Sequence changes in a nanobody designed against an anti-sigma factor antagonist

The target was an anti-sigma factor antagonist from Bacillota.

Target sequence: MSLNINKTFNNEKNLWEVKLMGEVDIYNANNLKENLNNLLQEKETDIELDCEELEYIDSTGLGVLIGILKKLKNIEKNIIISNPKPNMSKLLRITGLDQIFVMK

Starting nanobody, numbered sequentially rather than by an antibody scheme: EVQLVESGGRLVRTGGSLRLSCAASGSTSGIRIVGWFRQAPGKEREVVALIFVFIGVTWHADFVKGRFTISRDNAKNTVYLQMNSLKPEDTAVYYCAAHLGSEIPRYWGQGTQVTVSS

All structures and binding outcomes here are computed predictions, with no measurements behind them.

1. T58E/G101R made the starting nanobody more likely to bind, by the model. In CDR2, E58 kept the backbone hydrogen bond that threonine had made to target K70, while CDR3 position 101 had no stable contact before or after. Elsewhere, binder V47 gained a backbone hydrogen bond to target Q99, and binder I104 settled against target K90. Neither change could be credited alone, and both went into the template, the running best design on which each new variant was built.

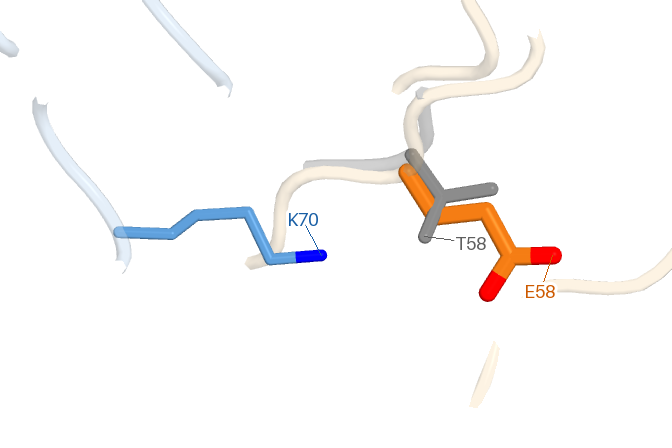
T58E beside target K70, with the old side chain in gray, the new one in orange and the target residue in blue. Each close-up shows one of several predicted models, with close polar atoms joined by dashes; the text counts only contacts that most of the models share.

2. With F54L in CDR2, the model rated binding more likely than for the template. Phenylalanine had rested on target loop residue I26, whereas the smaller leucine only grazed target T60, and binder K65 gained a hydrogen bond to target N74. The aromatic contact with that loop was apparently dispensable, and L54 was carried forward.

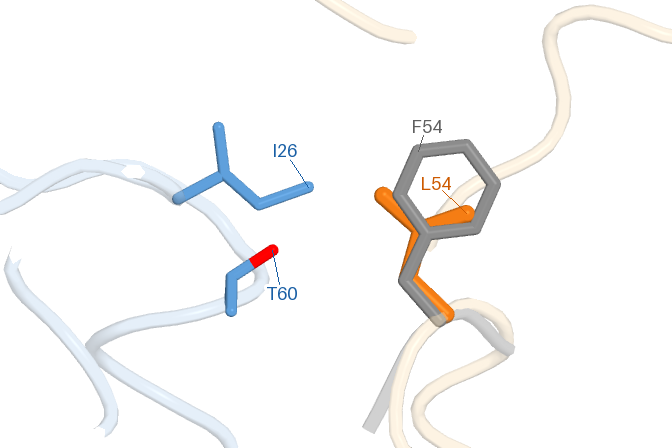
F54L with target I26 and T60.

3. E58Y/I104L left the predicted likelihood of binding about the same. Tyrosine preserved the bond to target K70, as might be expected of a main-chain interaction. In CDR3, leucine gave up the contacts isoleucine had made with target K90 and I94, and the bond from binder K65 to target N74 disappeared. The template stayed as it was.

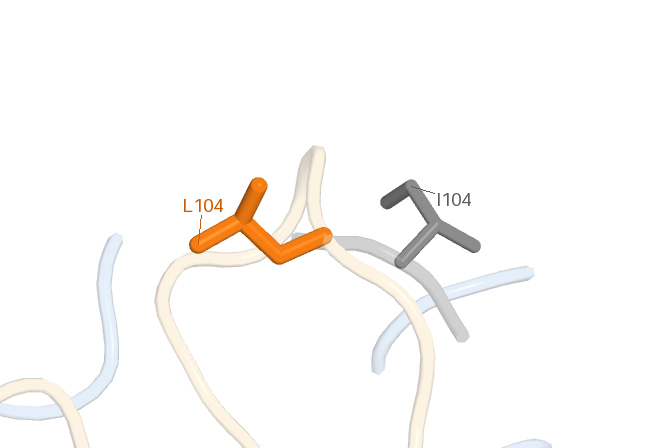
I104L, with the old binder laid onto the new pose and no target residue close enough to be drawn.

4. F52Y in CDR2 was far less likely to bind, by the model. The template's phenylalanine sat among target L62, G63, I66 and L97, a nonpolar patch where glycine leaves room for a ring. Tyrosine's hydroxyl may have been costly to bury there, but the variant could not be placed reliably enough to tell. F52 was retained.

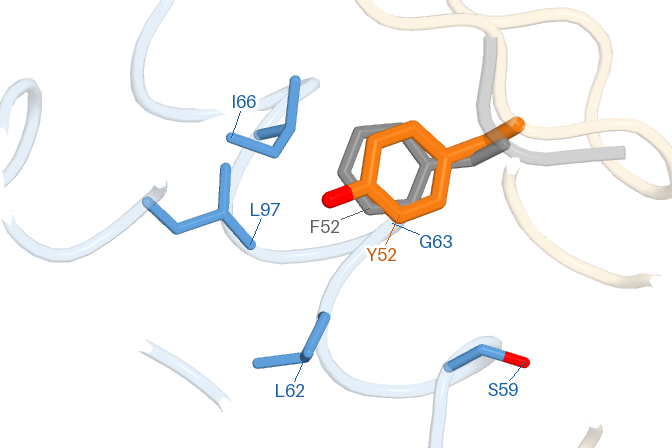
F52Y with target S59, L62, G63, I66 and L97.

5. For L50Q, also in CDR2, binding became much less likely in the model. Leucine had made only light contact with target T95, L97 and I100, yet with glutamine no dependable binding arrangement emerged. A polar amide probably suited these largely hydrophobic surroundings poorly, so light contact did not mean freedom to substitute. The change was dropped.

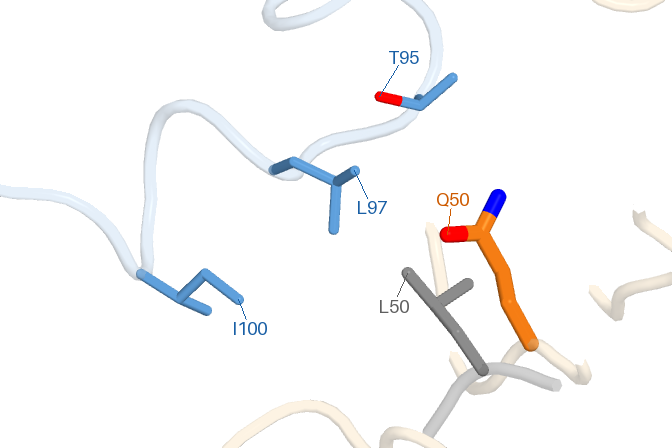
L50Q with target T95, L97 and I100.

6. I104L on its own was predicted to be about as likely to bind as the template. Isoleucine had lain against target K90 and I94, while leucine merely brushed I94. Contact with target G96 passed from binder F37 to V47, and binder K65 lost its bond to target N74. These shifts brought no net advantage, and the template kept I104.

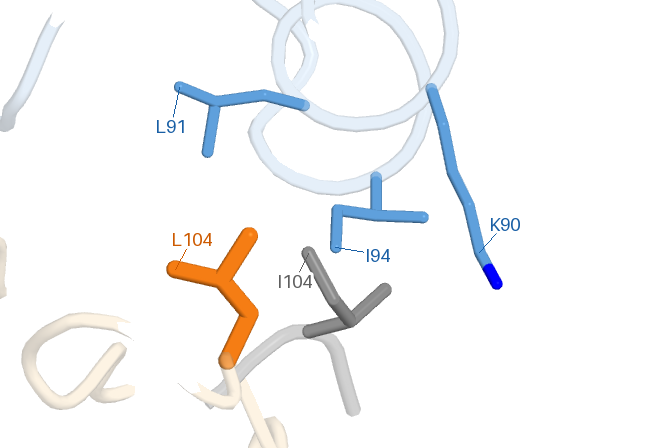
I104L with target K90, L91 and I94.

7. The model judged F52V/I55F far less likely to bind. V52 still touched target G63 and I66 but no longer reached L62 or L97, while F55 added target T60 to that position's contacts with G63 and V64. Among other shifts, binder I33 left target S59, and binder V57 moved from target I66 to G67. Valine plausibly underfilled the hydrophobic patch, although its effect could not be separated from that of I55F. Neither change was kept.

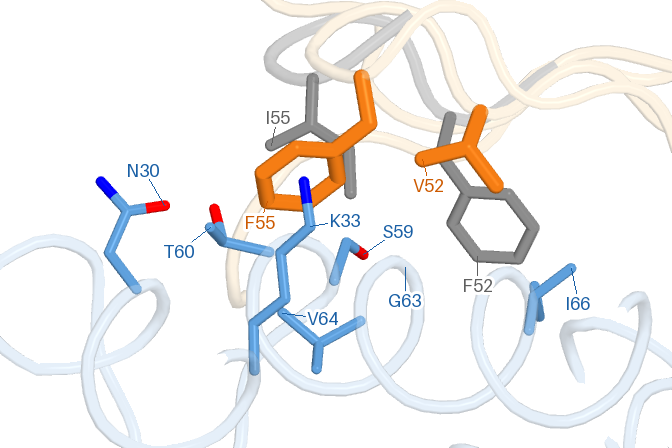
F52V/I55F with nearby target residues, including T60, G63, V64 and I66.

8. F52N made predicted binding much less likely. The ring's contacts with target L62, G63, I66 and L97 gave way to a complex too uncertain to interpret. Asparagine is both smaller and more polar, and together with the tyrosine result this suggested a need for a large, wholly nonpolar side chain. The template was unchanged.

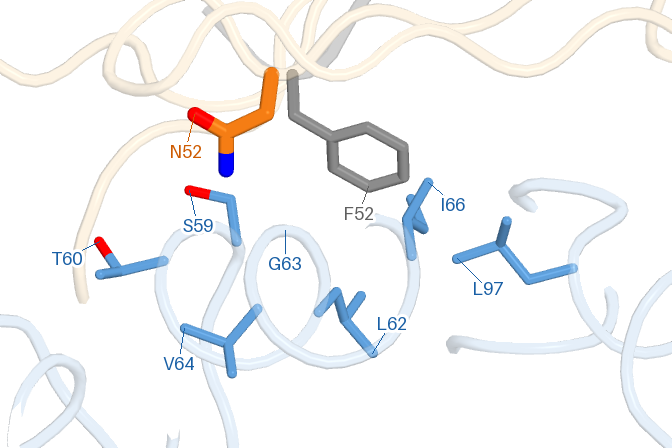
F52N with surrounding target residues, including L62, G63, I66 and L97.

9. The CDR2 pair L50T/W59M came out far less likely to bind in the model. Tryptophan had spanned target I66, L69, K70, K73 and I100, of which methionine lost L69 and K73. T50 stayed loosely against target T95 and L97 but lost I100. Binder S102 picked up contacts with target Y56 and D58, which did not rescue the variant. Reduced hydrophobic coverage at either changed position could have been responsible, and both changes were discarded.

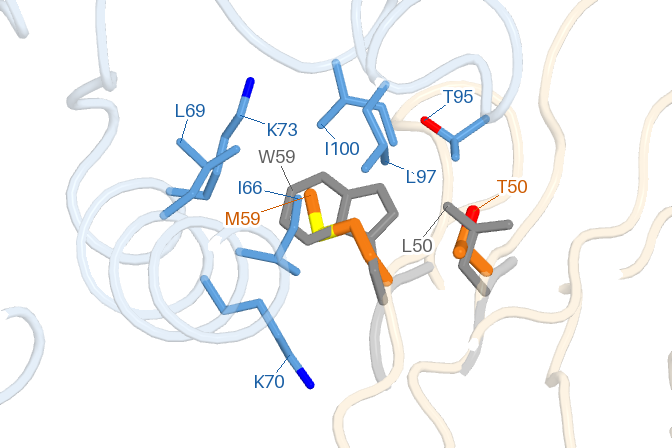
L50T/W59M with target I66, L69, K70, K73, T95, L97 and I100.

10. E58R made no appreciable difference to the modelled chance of binding. Arginine held the same backbone hydrogen bond to target K70 as glutamate. Since even a charge reversal was tolerated beside this lysine, the main chain seemed to matter more than the side chain. E58 remained in the template.

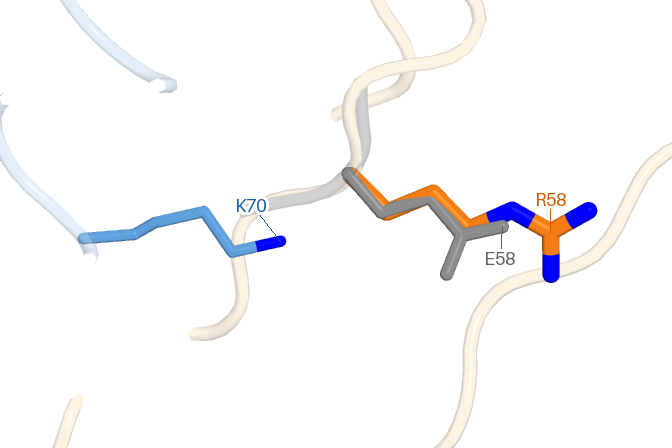
E58R with target K70.

11. With R32N in CDR1, the nanobody was much less likely to bind, by the model. Arginine had only skimmed target S59, whereas asparagine lay against it and hydrogen-bonded to both S59 and T60, so the local contacts did not explain the result. Farther away, binder D62 lost its salt bridge to target K73 and binder F37 left target G96, perhaps reflecting an unfavorable shift of the whole nanobody. R32 stayed.

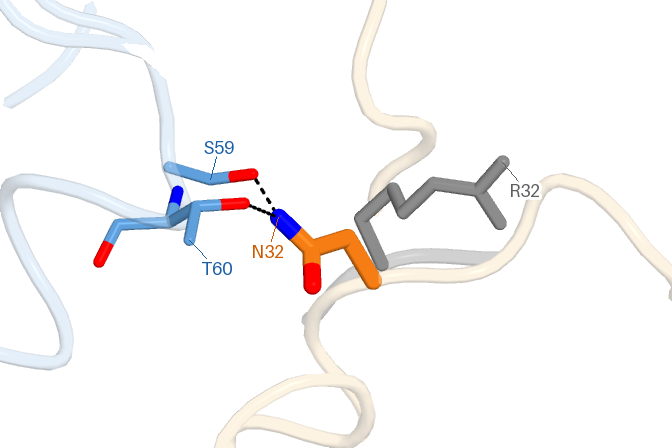
R32N with target S59 and T60.

12. I33T, next door in CDR1, sharply lowered the predicted likelihood of binding. Isoleucine had bridged target S59 and T95, while threonine kept just a faint contact with S59. Binder W59 also lost target L69 and K70, and binder F37 lost target G96. The smaller, more polar residue may have been unable to seat this part of the interface, and it was not adopted.

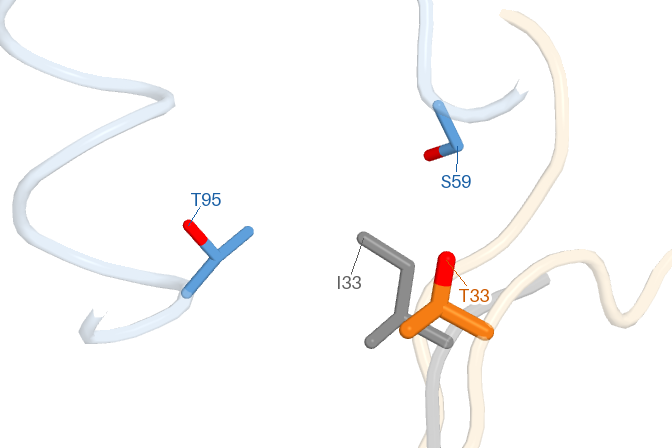
I33T with target S59 and T95.

13. I33L/E58R/R106K was less likely to bind, according to the model. L33 kept target T95 but lost S59, and R58 preserved the backbone bond to target K70. In CDR3, K106 still touched target I94 and bonded to its backbone, but lost T95. The backbone bonds from binder R45 and V47 to target Q99 also vanished. Because E58R alone had been neutral, the other changes were the likelier causes. None was carried forward.

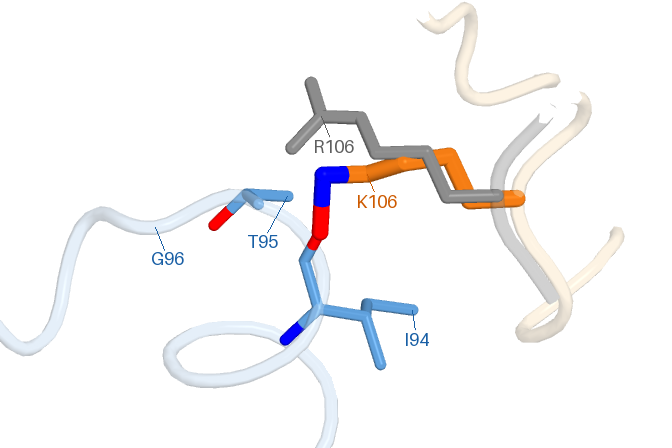
R106K with target I94, T95 and G96.

14. L54Y/V57I reduced the modelled chance of binding. Y54 restored an aromatic contact with target I26 and leaned on T60. I57 traded valine's firm contact with target I66 for glancing ones along G63, I66, G67 and K70, and binder K65 lost its bond to target N74. Extra bulk may have fitted this side of CDR2 less well, though the two changes were not separated. The template kept L54 and V57.

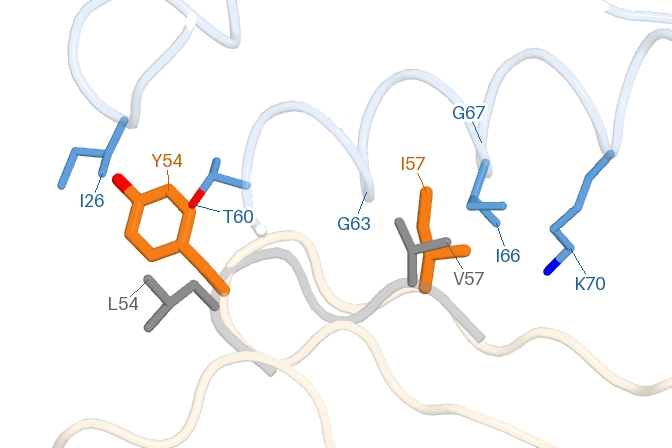
L54Y/V57I with target I26, T60, G63, I66, G67 and K70.

15. P105K in CDR3 made binding more likely in the model. Proline had no consistent contact, while lysine lightly touched target I94, and the bond from binder K65 to target N74 was lost. So small a new contact hardly explained the gain, although removing proline's backbone constraint might have let the loop settle better. K105 joined the template.

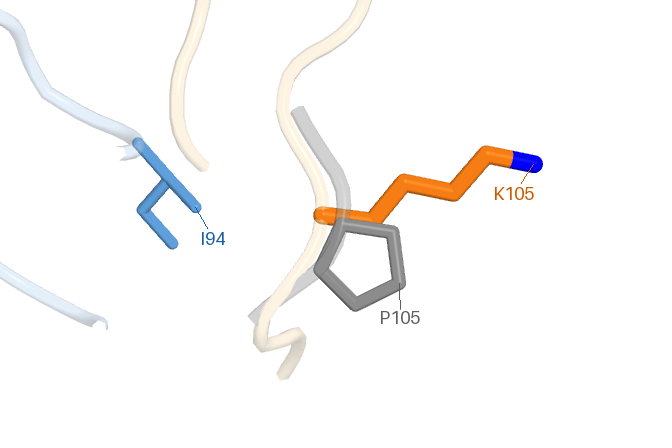
P105K with target I94.

16. The model found H99A in CDR3 less likely to bind than the updated template. Histidine had covered target L91, I94 and T95, whereas alanine only just reached T95. Cutting the side chain to a methyl group probably left that mostly nonpolar helix surface uncovered. The change was set aside.

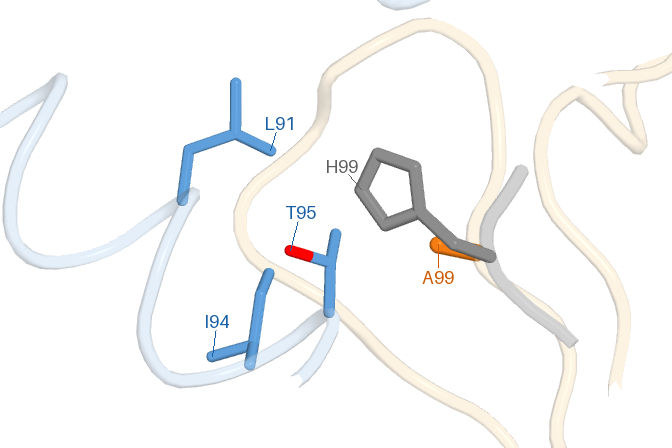
H99A with target L91, I94 and T95.

17. For I33E/F52T, predicted binding was far less likely. In the template, I33 met target S59 and T95, and F52 met target L62, G63, I66 and L97. The variant had no trustworthy placement to compare. Introducing charge and polarity here probably removed important hydrophobic packing, consistent with the earlier single changes at both positions. The template stood.

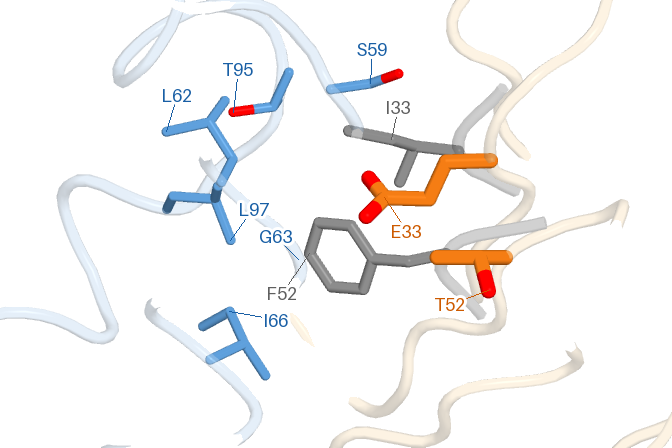
I33E/F52T laid onto the earlier design's pose, with target S59, L62, G63, I66, T95 and L97.

18. R106N was more likely to bind, by the model. Asparagine retained arginine's hydrogen bond to the backbone of target I94 without its packing against that residue, and binder H99 also lost contact with it. The contacts did not account for the improvement, although a shorter side chain may have been cheaper to hold in place. N106 entered the template.

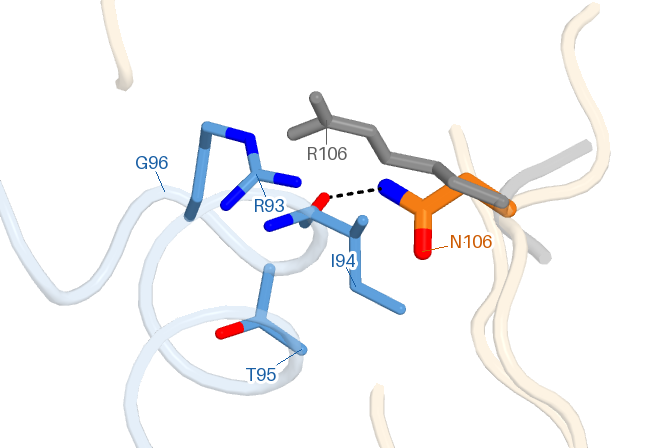
R106N with target R93, I94, T95 and G96.

19. H99M/I104L/N106L, all in CDR3, raised the predicted likelihood of binding. M99 kept target L91 but lost T95, L104 added target L91 to the existing K90 contact, and L106 exchanged the hydrogen bond to target I94 for nonpolar packing against it. Binder L50 and W59 both gained contact with target L97, while the binder-to-target contacts I33–T95, F37–G96 and R45–Q99 were lost. A more hydrophobic CDR3 plausibly matched this helix better, but the credit belonged to the combination, which became the template.

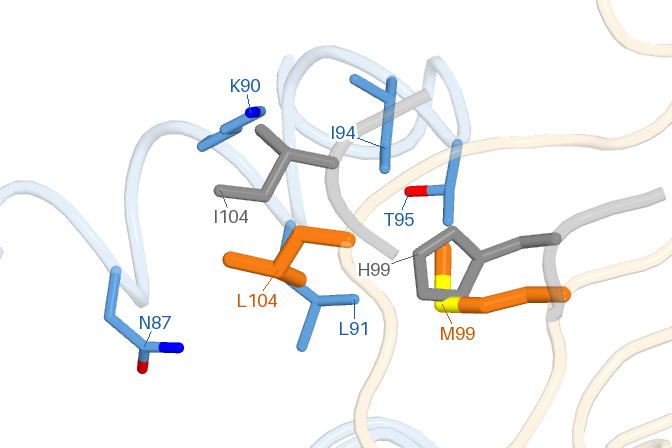
H99M and I104L with target N87, K90, L91, I94 and T95.

The best design overall was variant 19, which carried F54L/T58E/H99M/G101R/I104L/P105K/R106L relative to the start. By the model it was far more likely to bind than the starting nanobody, and its interface was predicted with confidence.

Final sequence: EVQLVESGGRLVRTGGSLRLSCAASGSTSGIRIVGWFRQAPGKEREVVALIFVLIGVEWHADFVKGRFTISRDNAKNTVYLQMNSLKPEDTAVYYCAAMLRSELKLYWGQGTQVTVSS

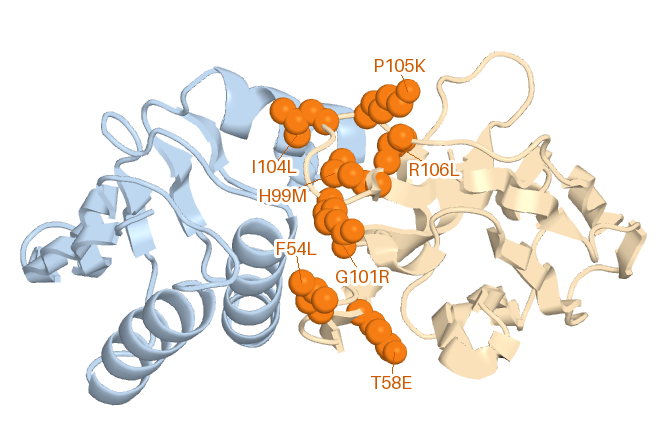
The whole final complex, with the target in pale blue, the binder in pale orange and the side chains that differ from the start as orange spheres.

Against this target, the predictions favored a hydrophobic CDR2 centered on F52, whose ring covered target L62, G63, I66 and L97. Around it they favored a nonpolar L50 against target L97, a broad W59 across target I66, L97 and I100, and aliphatic I55 and V57 along the target helix from G63 to G67. At binder position 54, leucine was preferred to phenylalanine. CDR1 did best with R32 retained and I33 against target S59.

In CDR3, the predictions favored M99, L104 and L106 together as a nonpolar surface against target K90, L91 and I94, with lysine rather than proline at binder position 105. Framework residues F37 and V47 met target T95 and G96. The polar contacts were a salt bridge from binder D62 to target K73 and a backbone bond to target K70 from binder position 58, which accepted quite different side chains.

The changes to avoid, by these predictions, were polar residues at binder positions 33, 50 and 52, asparagine at 32 and alanine at 99. Shrinking W59 or enlarging I55 or V57 was also suspect, though each was tried only alongside another change. Added hydrogen bonds were no reliable guide to predicted binding, and the favored designs all kept the hydrophobic center intact.